Changes to a nanobody against an archaeal ASCH domain-containing protein

The target was an ASCH domain-containing protein from Archaea: MRFDVECVKQCLIEKGKVFTVRSYCLANANVYVDGVGICRRIRGFEVKQKSDLKKFVKLSGFGSVEEWWDKVSEFYGNKRKWLYLVKRL

The starting nanobody, numbered sequentially rather than by an antibody scheme, was: QVKLEESGGGSVQAGGSLRLSCAASGHTIKKPVMGWFRQVPGKEREGVARIFIVPDIAWYADSVRDRFTISQDNAKNTVYLQMNSLKLEDTAIYYCTLLVDYEYGPSGDEEVWGQGTQVTVSS

Co-folded model of the target and the binder:
């Protein structure tokens, strides 16, 4: 599992878990994260709008929901998106 | 097999409150995500609330934000939906959901649904 945004990867390293958004819906799986090791990706729910992310910001690596949403929009645009929890095993 | 038992539905006047309960029973497996959906007959199901059990963070649909609260009692394998300031449009069948996680095993999960409980809001 690739993390292109350093603050997200750093959150996973420091806190052992991070919330992240992807443009596909996949079942739970063990995933390898470079520089971290084996993690568990846990499927959450479909993200339809910025307010859906507001409560998760403190475990996202971003300083605000606005910053997080700007990055999500840059990567995924209007595609369907899902929230995942990734935790280090 | 994991089984969900919902309770607490019924009829109430607009502006009233109800508390739904959903108890999980059966084989002990990790349950990282639980929640509630609702369905009005003739419409698609919609998400109401979802909670990540750890780290105890919840999502709410905009239509119920600030009126509904999802909470958990992990000792009883139970989640609750406190529904305050109920409106006519909250009338629906409410379904409890549970994501079973097969942690450390093969890839996968299983989403388990309750049978539903009717909530009816009248003027």
């Amino acid at each position: 599992m690739r993390f292109d945004v350093e603050c997200v990867k750093q959150c996973l390293i420091e806190k052992g878990k991070v919330f992240t958004v992807r443009s596909y819906c996949l079942a739970n799986a063990n995933v390898y994260v470079d520089g971290v090791g084996i993690c568990r990706r846990i499927r959450g729910f479909e993200v339809k709008q910025k307010s859906d992310l507001k409560k998760f910001v403190k475990l996202s690596g971003f300083g605000s929901v606005e910053e997080w949403w700007d990055k999500v929009s840059e990567f995924y645009g209007n595609k369907r998106k899902w929230l995942y929890l990734v935790k280090r095993l | 097999q994991v089984k969900l038992e919902e309770s607490g539905g019924g009829s109430v006047q607009a502006g009233g409150s109800l508390r739904l309960s959903c108890a999980a029973s059966g084989h002990t497996i990790k349950k990282p995500v639980m929640g509630w959906f609702r369905q009005v007959p003739g419409k698609e199901r919609e998400g109401v609330a979802r909670i990540f059990i750890v780290p105890d963070i919840a999502w709410y649909a905009d239509s119920v934000r600030d009126r509904f609260t999802i909470s958990q009692d992990n000792a009883k394998n139970t989640v609750y939906l406190q529904m305050n300031s109920l409106k006519l449009e909250d009338t629906a069948i409410y379904y409890c959901t549970l994501l079973v996680d097969y942690e450390y095993g093969p890839s996968g999960d299983e989403e388990v649904w309750g049978q539903g409980t009717q909530v009816t809001v009248s003027s």

All structures and binding effects described here were predicted by computation, and none was measured experimentally.

Round 1 made Leu99Phe in the nanobody's CDR3, where the leucine lay against target Arg43. The variant ranked worse, and the starting design remained the parent. The phenylalanine only grazed target Arg43 and Gly44, although binder Arg50 gained a hydrogen bond to the Gly44 backbone. The rigid ring probably fitted this spot less well than leucine.

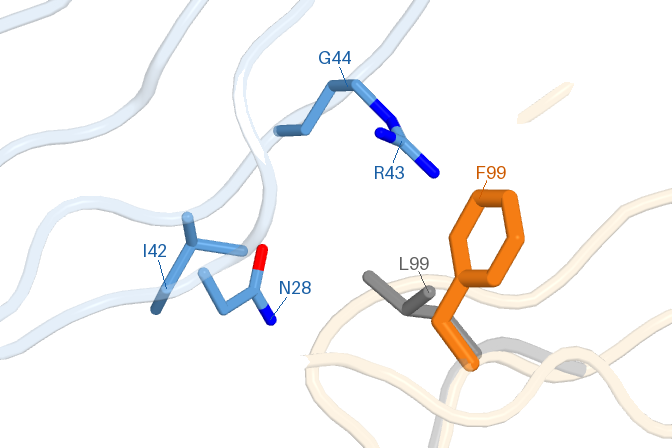
Leu99Phe beside target Asn28, Ile42, Arg43 and Gly44, with the old side chain gray, the new one orange and target residues blue. Each close-up shows one of several predicted models, with close polar atoms joined by dashes; some don't hold up in repeat predictions, and the text doesn't count them.

Round 2 tried Tyr104Asp, at a CDR3 position with no lasting target contact. It ranked better and became the parent. The aspartate found no steady partner either, so direct contacts did not explain the gain. Extra negative charge may have suited a loop that faced target Arg40, Arg43 and Lys87.

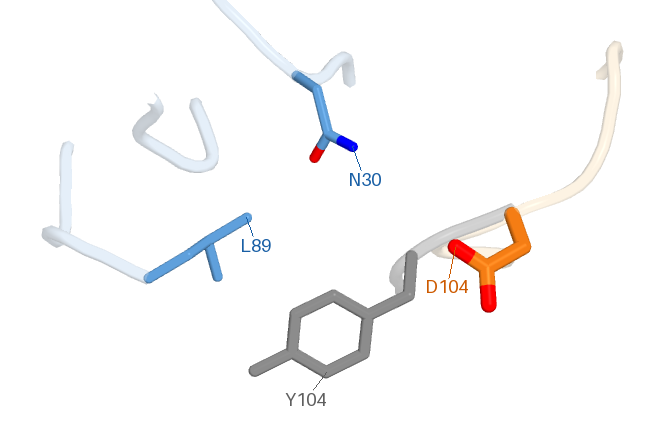
Tyr104Asp, shown with target Asn30 and Leu89.

In round 3, Ile29Gly removed a CDR1 side chain that had no regular contact with the target. The ranking hardly moved, and the parent was kept. The glycine also stayed off the target, while binder Lys30 came close to the similarly charged target Lys87 without an evident net cost.

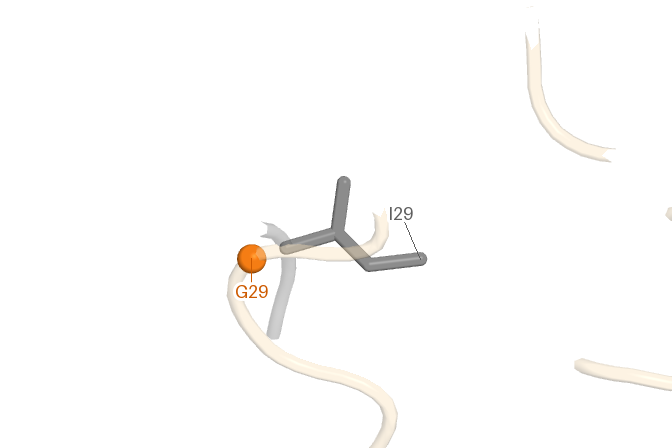
Ile29Gly, with no target residue near enough to draw.

Round 4 made Asp109Glu in CDR3. The aspartate rested against target Ala27 and Asn28, hydrogen-bonded to the Asn28 backbone and formed a salt bridge with Arg43. This variant ranked far worse and was dropped. Glutamate kept all those interactions, but binder Leu99 came off target Arg43 and binder Tyr102 lost its backbone hydrogen bond to target Arg40. Accommodating the extra methylene seemingly displaced other parts of the loop.

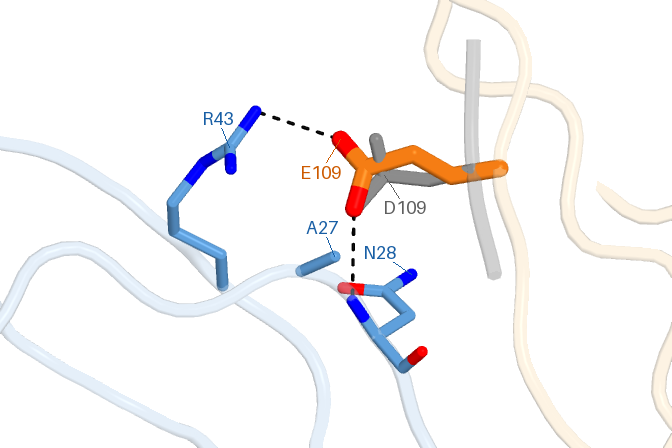
Asp109Glu next to target Ala27, Asn28 and Arg43.

Val54Ile, in round 5, enlarged a CDR2 residue that just brushed target Leu85. It ranked level with the parent and was not adopted. Isoleucine made the same glancing contact, suggesting that the added carbon had little to bury itself against.

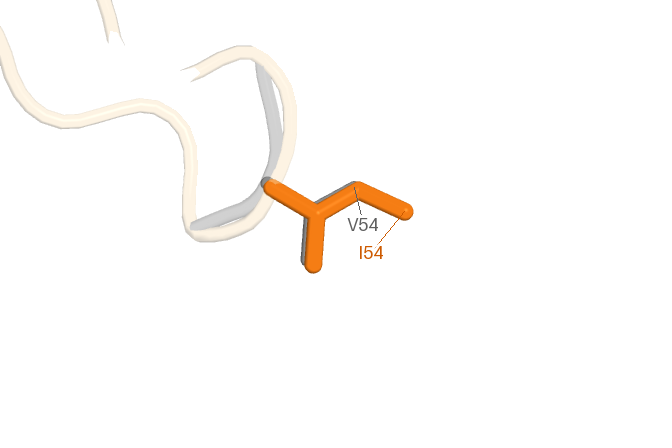
Val54Ile, with no target residue within drawing range.

Round 6 changed its neighbor with Pro55Ile. The proline sat against target Phe19 and Leu59. The result ranked far worse and was discarded. No reliable binding pose emerged, so the new contacts could not be read. Since isoleucine is also hydrophobic, the likelier loss was proline's compact shape or its restraint on the CDR2 backbone.

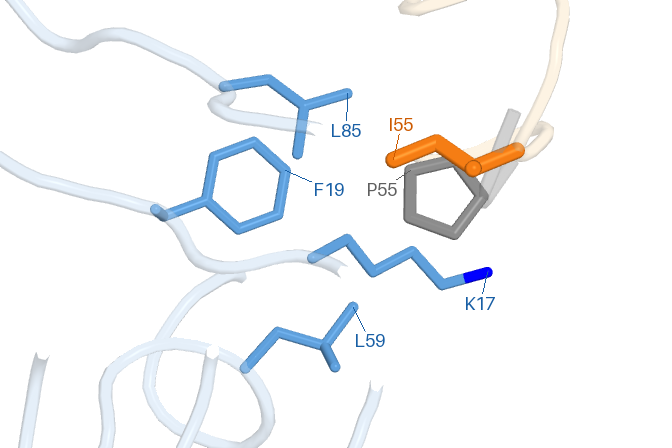
Pro55Ile among target Lys17, Phe19, Leu59 and Leu85.

Round 7 tested Trp59Leu in CDR2, where the tryptophan lay against target Phe45, Asp52 and Phe56 and hydrogen-bonded to Asp52. Leucine ranked far worse, so the tryptophan stayed. The variant could not be placed on the target with confidence. Leucine has neither the broad face of an indole nor its hydrogen-bond donor, and either could have mattered.

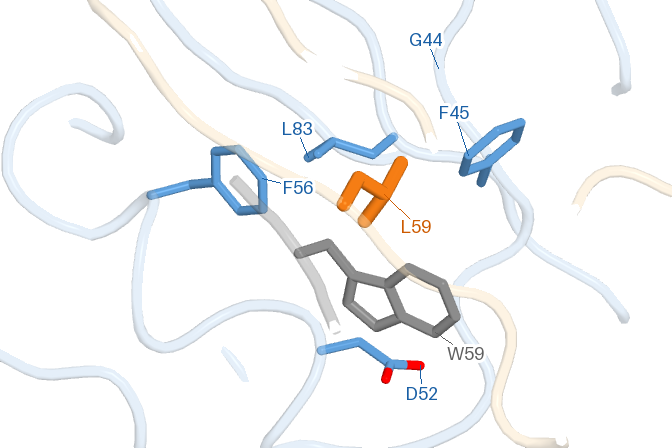
Trp59Leu with target Gly44, Phe45, Asp52, Phe56 and Leu83.

Phe52Met followed in round 8. This CDR2 phenylalanine nestled among target Phe19, Gly44, Phe45, Phe56, Leu83 and Leu85. The change ranked far worse and was rejected. The modelled pose was uncertain, but a flexible methionine plausibly could not fill this hydrophobic patch or meet its aromatic residues as the ring had.

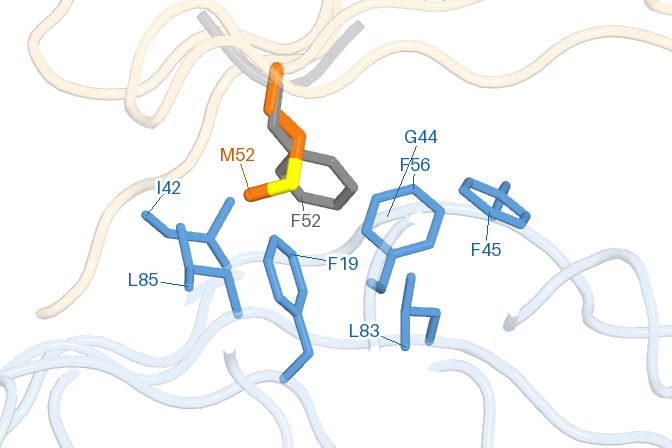
Phe52Met, laid onto the parent's pose, amid target residues including Phe19, Phe45, Phe56 and Leu85.

Round 9 made Asp109Asn, replacing the CDR3 aspartate that touched target Ala27 and Asn28 and paired with Arg43. It ranked worse, leaving the parent in place. Asparagine still lay against Asn28 and bonded to its backbone, but the salt bridge and the Ala27 contact were gone. Packing was also lost between binder Leu99 and target Arg43, and between binder Asp101 and target Asn28. Together with the glutamate result, this suggested that both the charge and the short reach of aspartate counted.

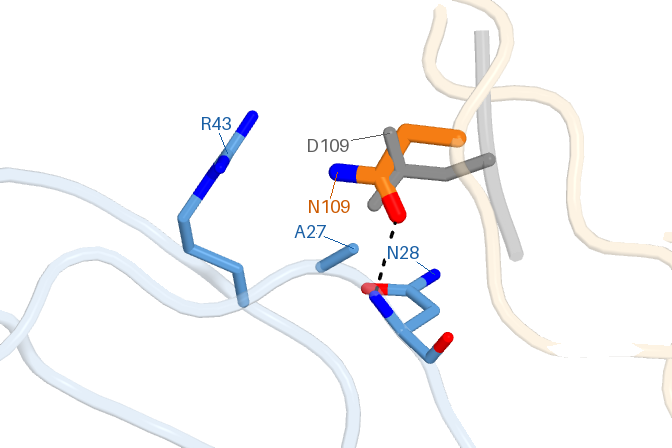
Asp109Asn beside target Ala27, Asn28 and Arg43.

Round 10 combined Phe52Met + Leu99Tyr + Asp101Trp. In the parent, Phe52 occupied the hydrophobic patch, Leu99 leaned on target Arg43, and Asp101 of CDR3 lay against target Asn28, hydrogen-bonding to it and forming a salt bridge with Arg40. The combination ranked far worse and was set aside. It gave no dependable pose. Phe52Met alone had already done the same, so the effects of the other two changes could not be separated out.

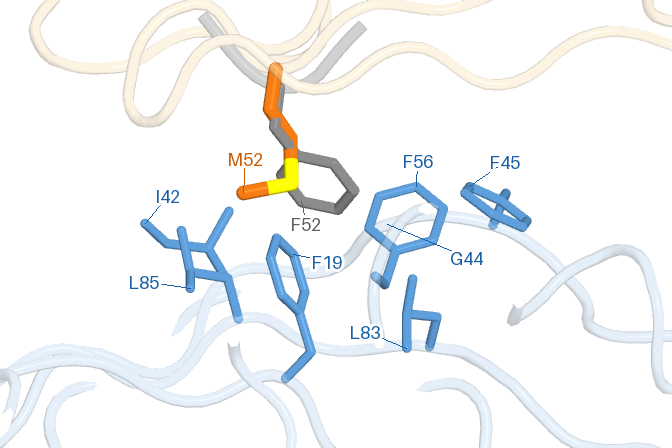
Phe52Met from the combined variant, laid onto the parent's pose, with target residues including Phe19, Phe45 and Phe56.

Round 11 brought together Ile57Trp + Leu99Asn + Glu103His. Ile57 in CDR2 contacted target Lys55 and Phe56, Leu99 met target Arg43, and Glu103 in CDR3 only skimmed target Arg40 in this parent. The trio ranked worse and was not kept. The tryptophan held the old contacts and spread to target Phe19 and Leu59, while binder Pro55 lost touch with Leu59. Asn99 hydrogen-bonded to target Asn28, and His103 settled against Arg40. Crowding of Pro55, loss of the leucine or loss of a negative charge could each have outweighed the new contacts.

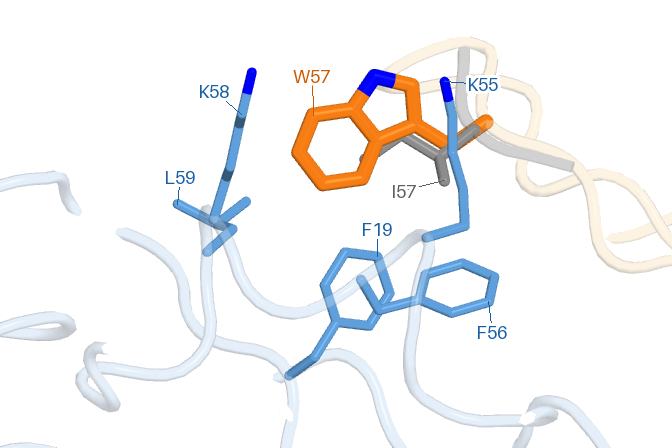
Ile57Trp with target Phe19, Lys55, Phe56, Lys58 and Leu59.

In round 12, Gly105Glu put a side chain on a CDR3 residue that had no stable target contact. This ranked better and was carried forward. The backbone of Glu105 now hydrogen-bonded to target Arg40, as did that of binder Pro106. Binder Ser107 came against target Ala29, and binder Asp109 packed against target Arg43. As the glutamate side chain had no partner of its own, it may have acted by favoring a better-fitting loop conformation, perhaps helped by its charge.

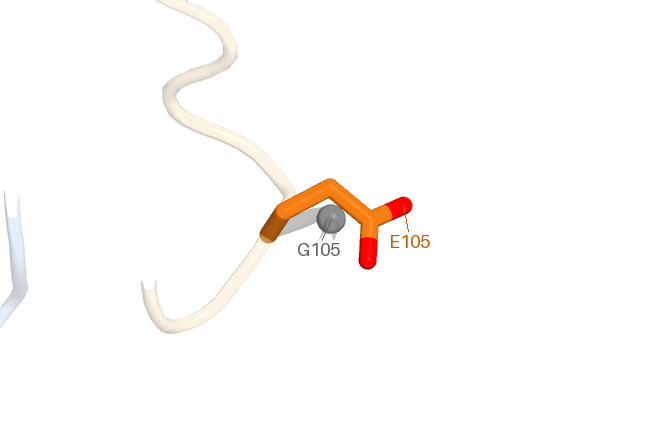
Gly105Glu, with no target residue close enough to show.

Round 13 tried Gly108Thr. This CDR3 glycine used its backbone to hydrogen-bond with target Arg40 and with the backbone of target Asn28. Threonine ranked worse, and the glycine was retained. The new residue made no persistent target contact, and binder Leu99 and Asp109 both stopped packing against target Arg43. A branched side chain probably disfavored the backbone shape needed for such a close approach.

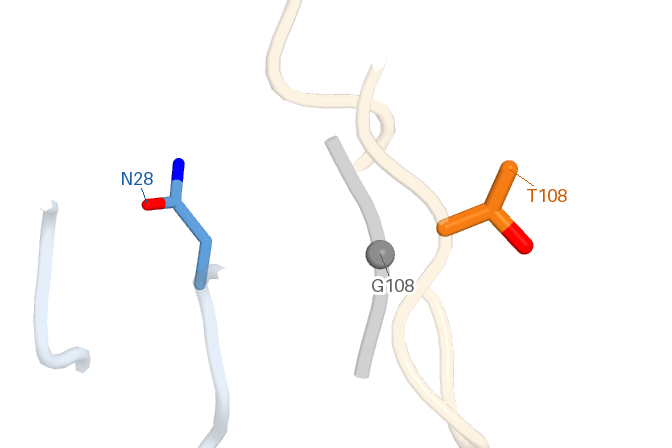
Gly108Thr near target Asn28.

Asp101Asn, in round 14, neutralized the CDR3 aspartate that hydrogen-bonded to target Asn28 and paired with target Arg40. The design ranked far worse and went no further. Its pose was too uncertain to interpret. Because asparagine is nearly the same size, the missing charge opposite Arg40 was the most likely cause.

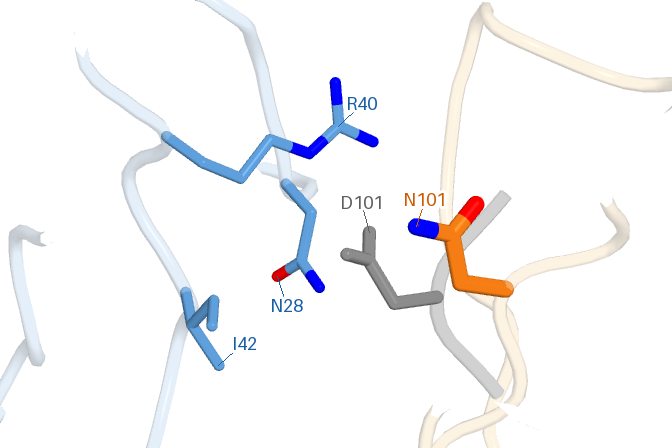
Asp101Asn, laid onto the parent's pose, with target Asn28, Arg40 and Ile42.

Round 15 altered CDR1 with Ile29Gly + Lys31Ile + Pro32Ser. Neither Ile29 nor Lys31 touched the target consistently, whereas Pro32 rested on target Ile42. The set ranked better and became the parent. Gly29 and Ile31 made no steady contact, and Ser32 only brushed target Asn28 and Ile42, so the contacts offered no explanation. Removing a lysine near a basic surface or relaxing the loop might have helped. Ile29Gly alone had been neutral in an earlier parent, but no single change could be credited.

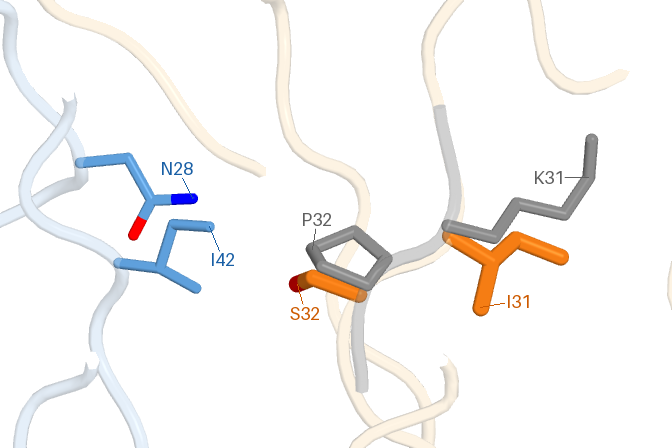
Pro32Ser and Lys31Ile with target Asn28 and Ile42.

Round 16 made Glu103Tyr, at a glutamate that in this parent formed a salt bridge with target Lys87. The two designs ranked about the same, and the glutamate stayed. Tyrosine made only light contact with target Arg40. The Lys87 pairing, which had not appeared in every parent, apparently contributed little.

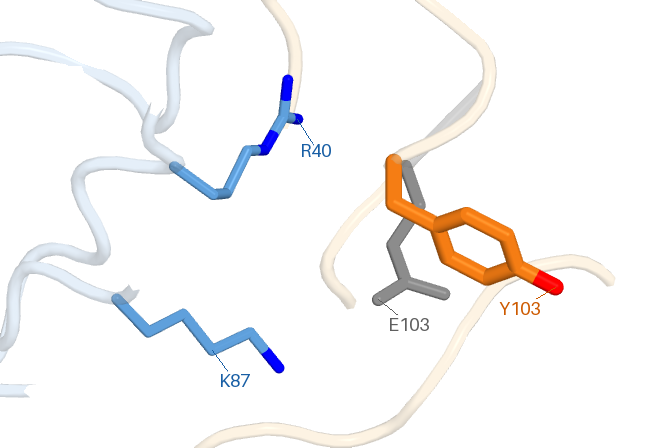
Glu103Tyr with target Arg40 and Lys87.

Round 17 tested Asp101Val, replacing the aspartate that engaged target Asn28 and Arg40. It ranked far worse, and the parent stood. Valine merely grazed target Asn28, Arg40 and Ile42, and contacts shifted along the loop. Binder Leu99 left target Arg43, and binder Glu105 and Pro106 lost backbone hydrogen bonds to target Arg40 and Asn30, respectively. New contacts from binder Glu103, Pro106 and Asp109 did not make up for this. As with asparagine, losing the carboxylate seemed to remove an anchor for CDR3.

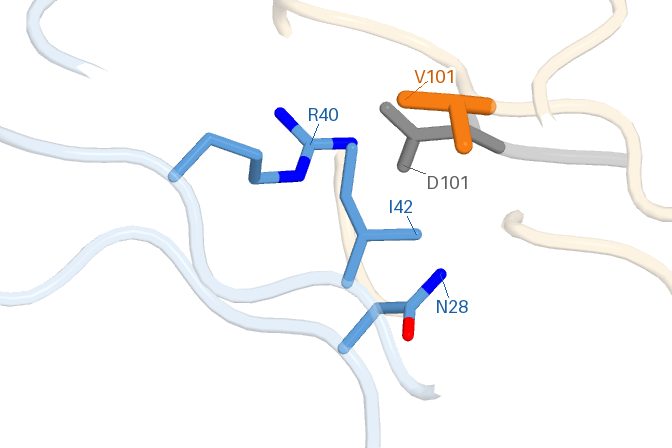
Asp101Val beside target Asn28, Arg40 and Ile42.

The best design came from round 15 and carried Ile29Gly + Lys31Ile + Pro32Ser + Tyr104Asp + Gly105Glu. It ranked far better than the start, and its interface was predicted with confidence.

Its sequence was: QVKLEESGGGSVQAGGSLRLSCAASGHTGKISVMGWFRQVPGKEREGVARIFIVPDIAWYADSVRDRFTISQDNAKNTVYLQMNSLKLEDTAIYYCTLLVDYEDEPSGDEEVWGQGTQVTVSS

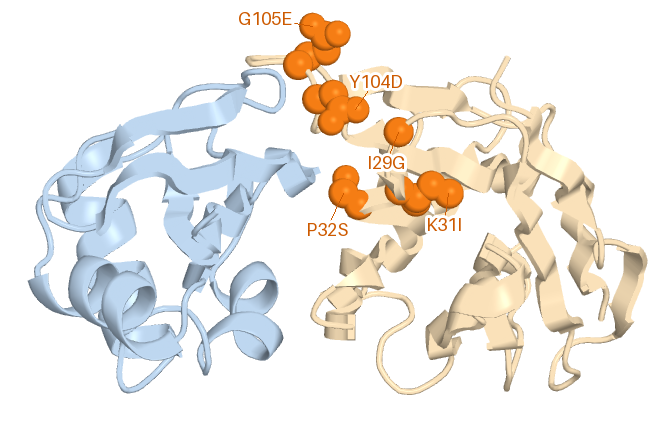
The whole final complex, with the target pale blue, the binder pale orange and side chains that differ from the start as orange spheres.

Overall, the predictions favored a binder that met two chemically different surfaces. On the target's hydrophobic patch around Phe19, Phe45 and Phe56, they favored a CDR2 with aromatic Phe52, compact Pro55 and Trp59, whose indole also bonded to target Asp52. The other hydrophobic residues tried at those positions all ranked far worse. Binder Ile57 completed this face, though it was never changed alone.

Around target Asn28, Arg40 and Arg43, the predictions favored short acidic side chains at binder positions 101 and 109, glycine at 108, and leucine over phenylalanine at 99. The things to avoid were neutralizing either aspartate, lengthening Asp109 and adding bulk at Gly108. Binder positions 54 and 103 tolerated the single changes tried. The gains in predicted binding came from outside these anchors, through acidic residues at 104 and 105 and the combined CDR1 changes.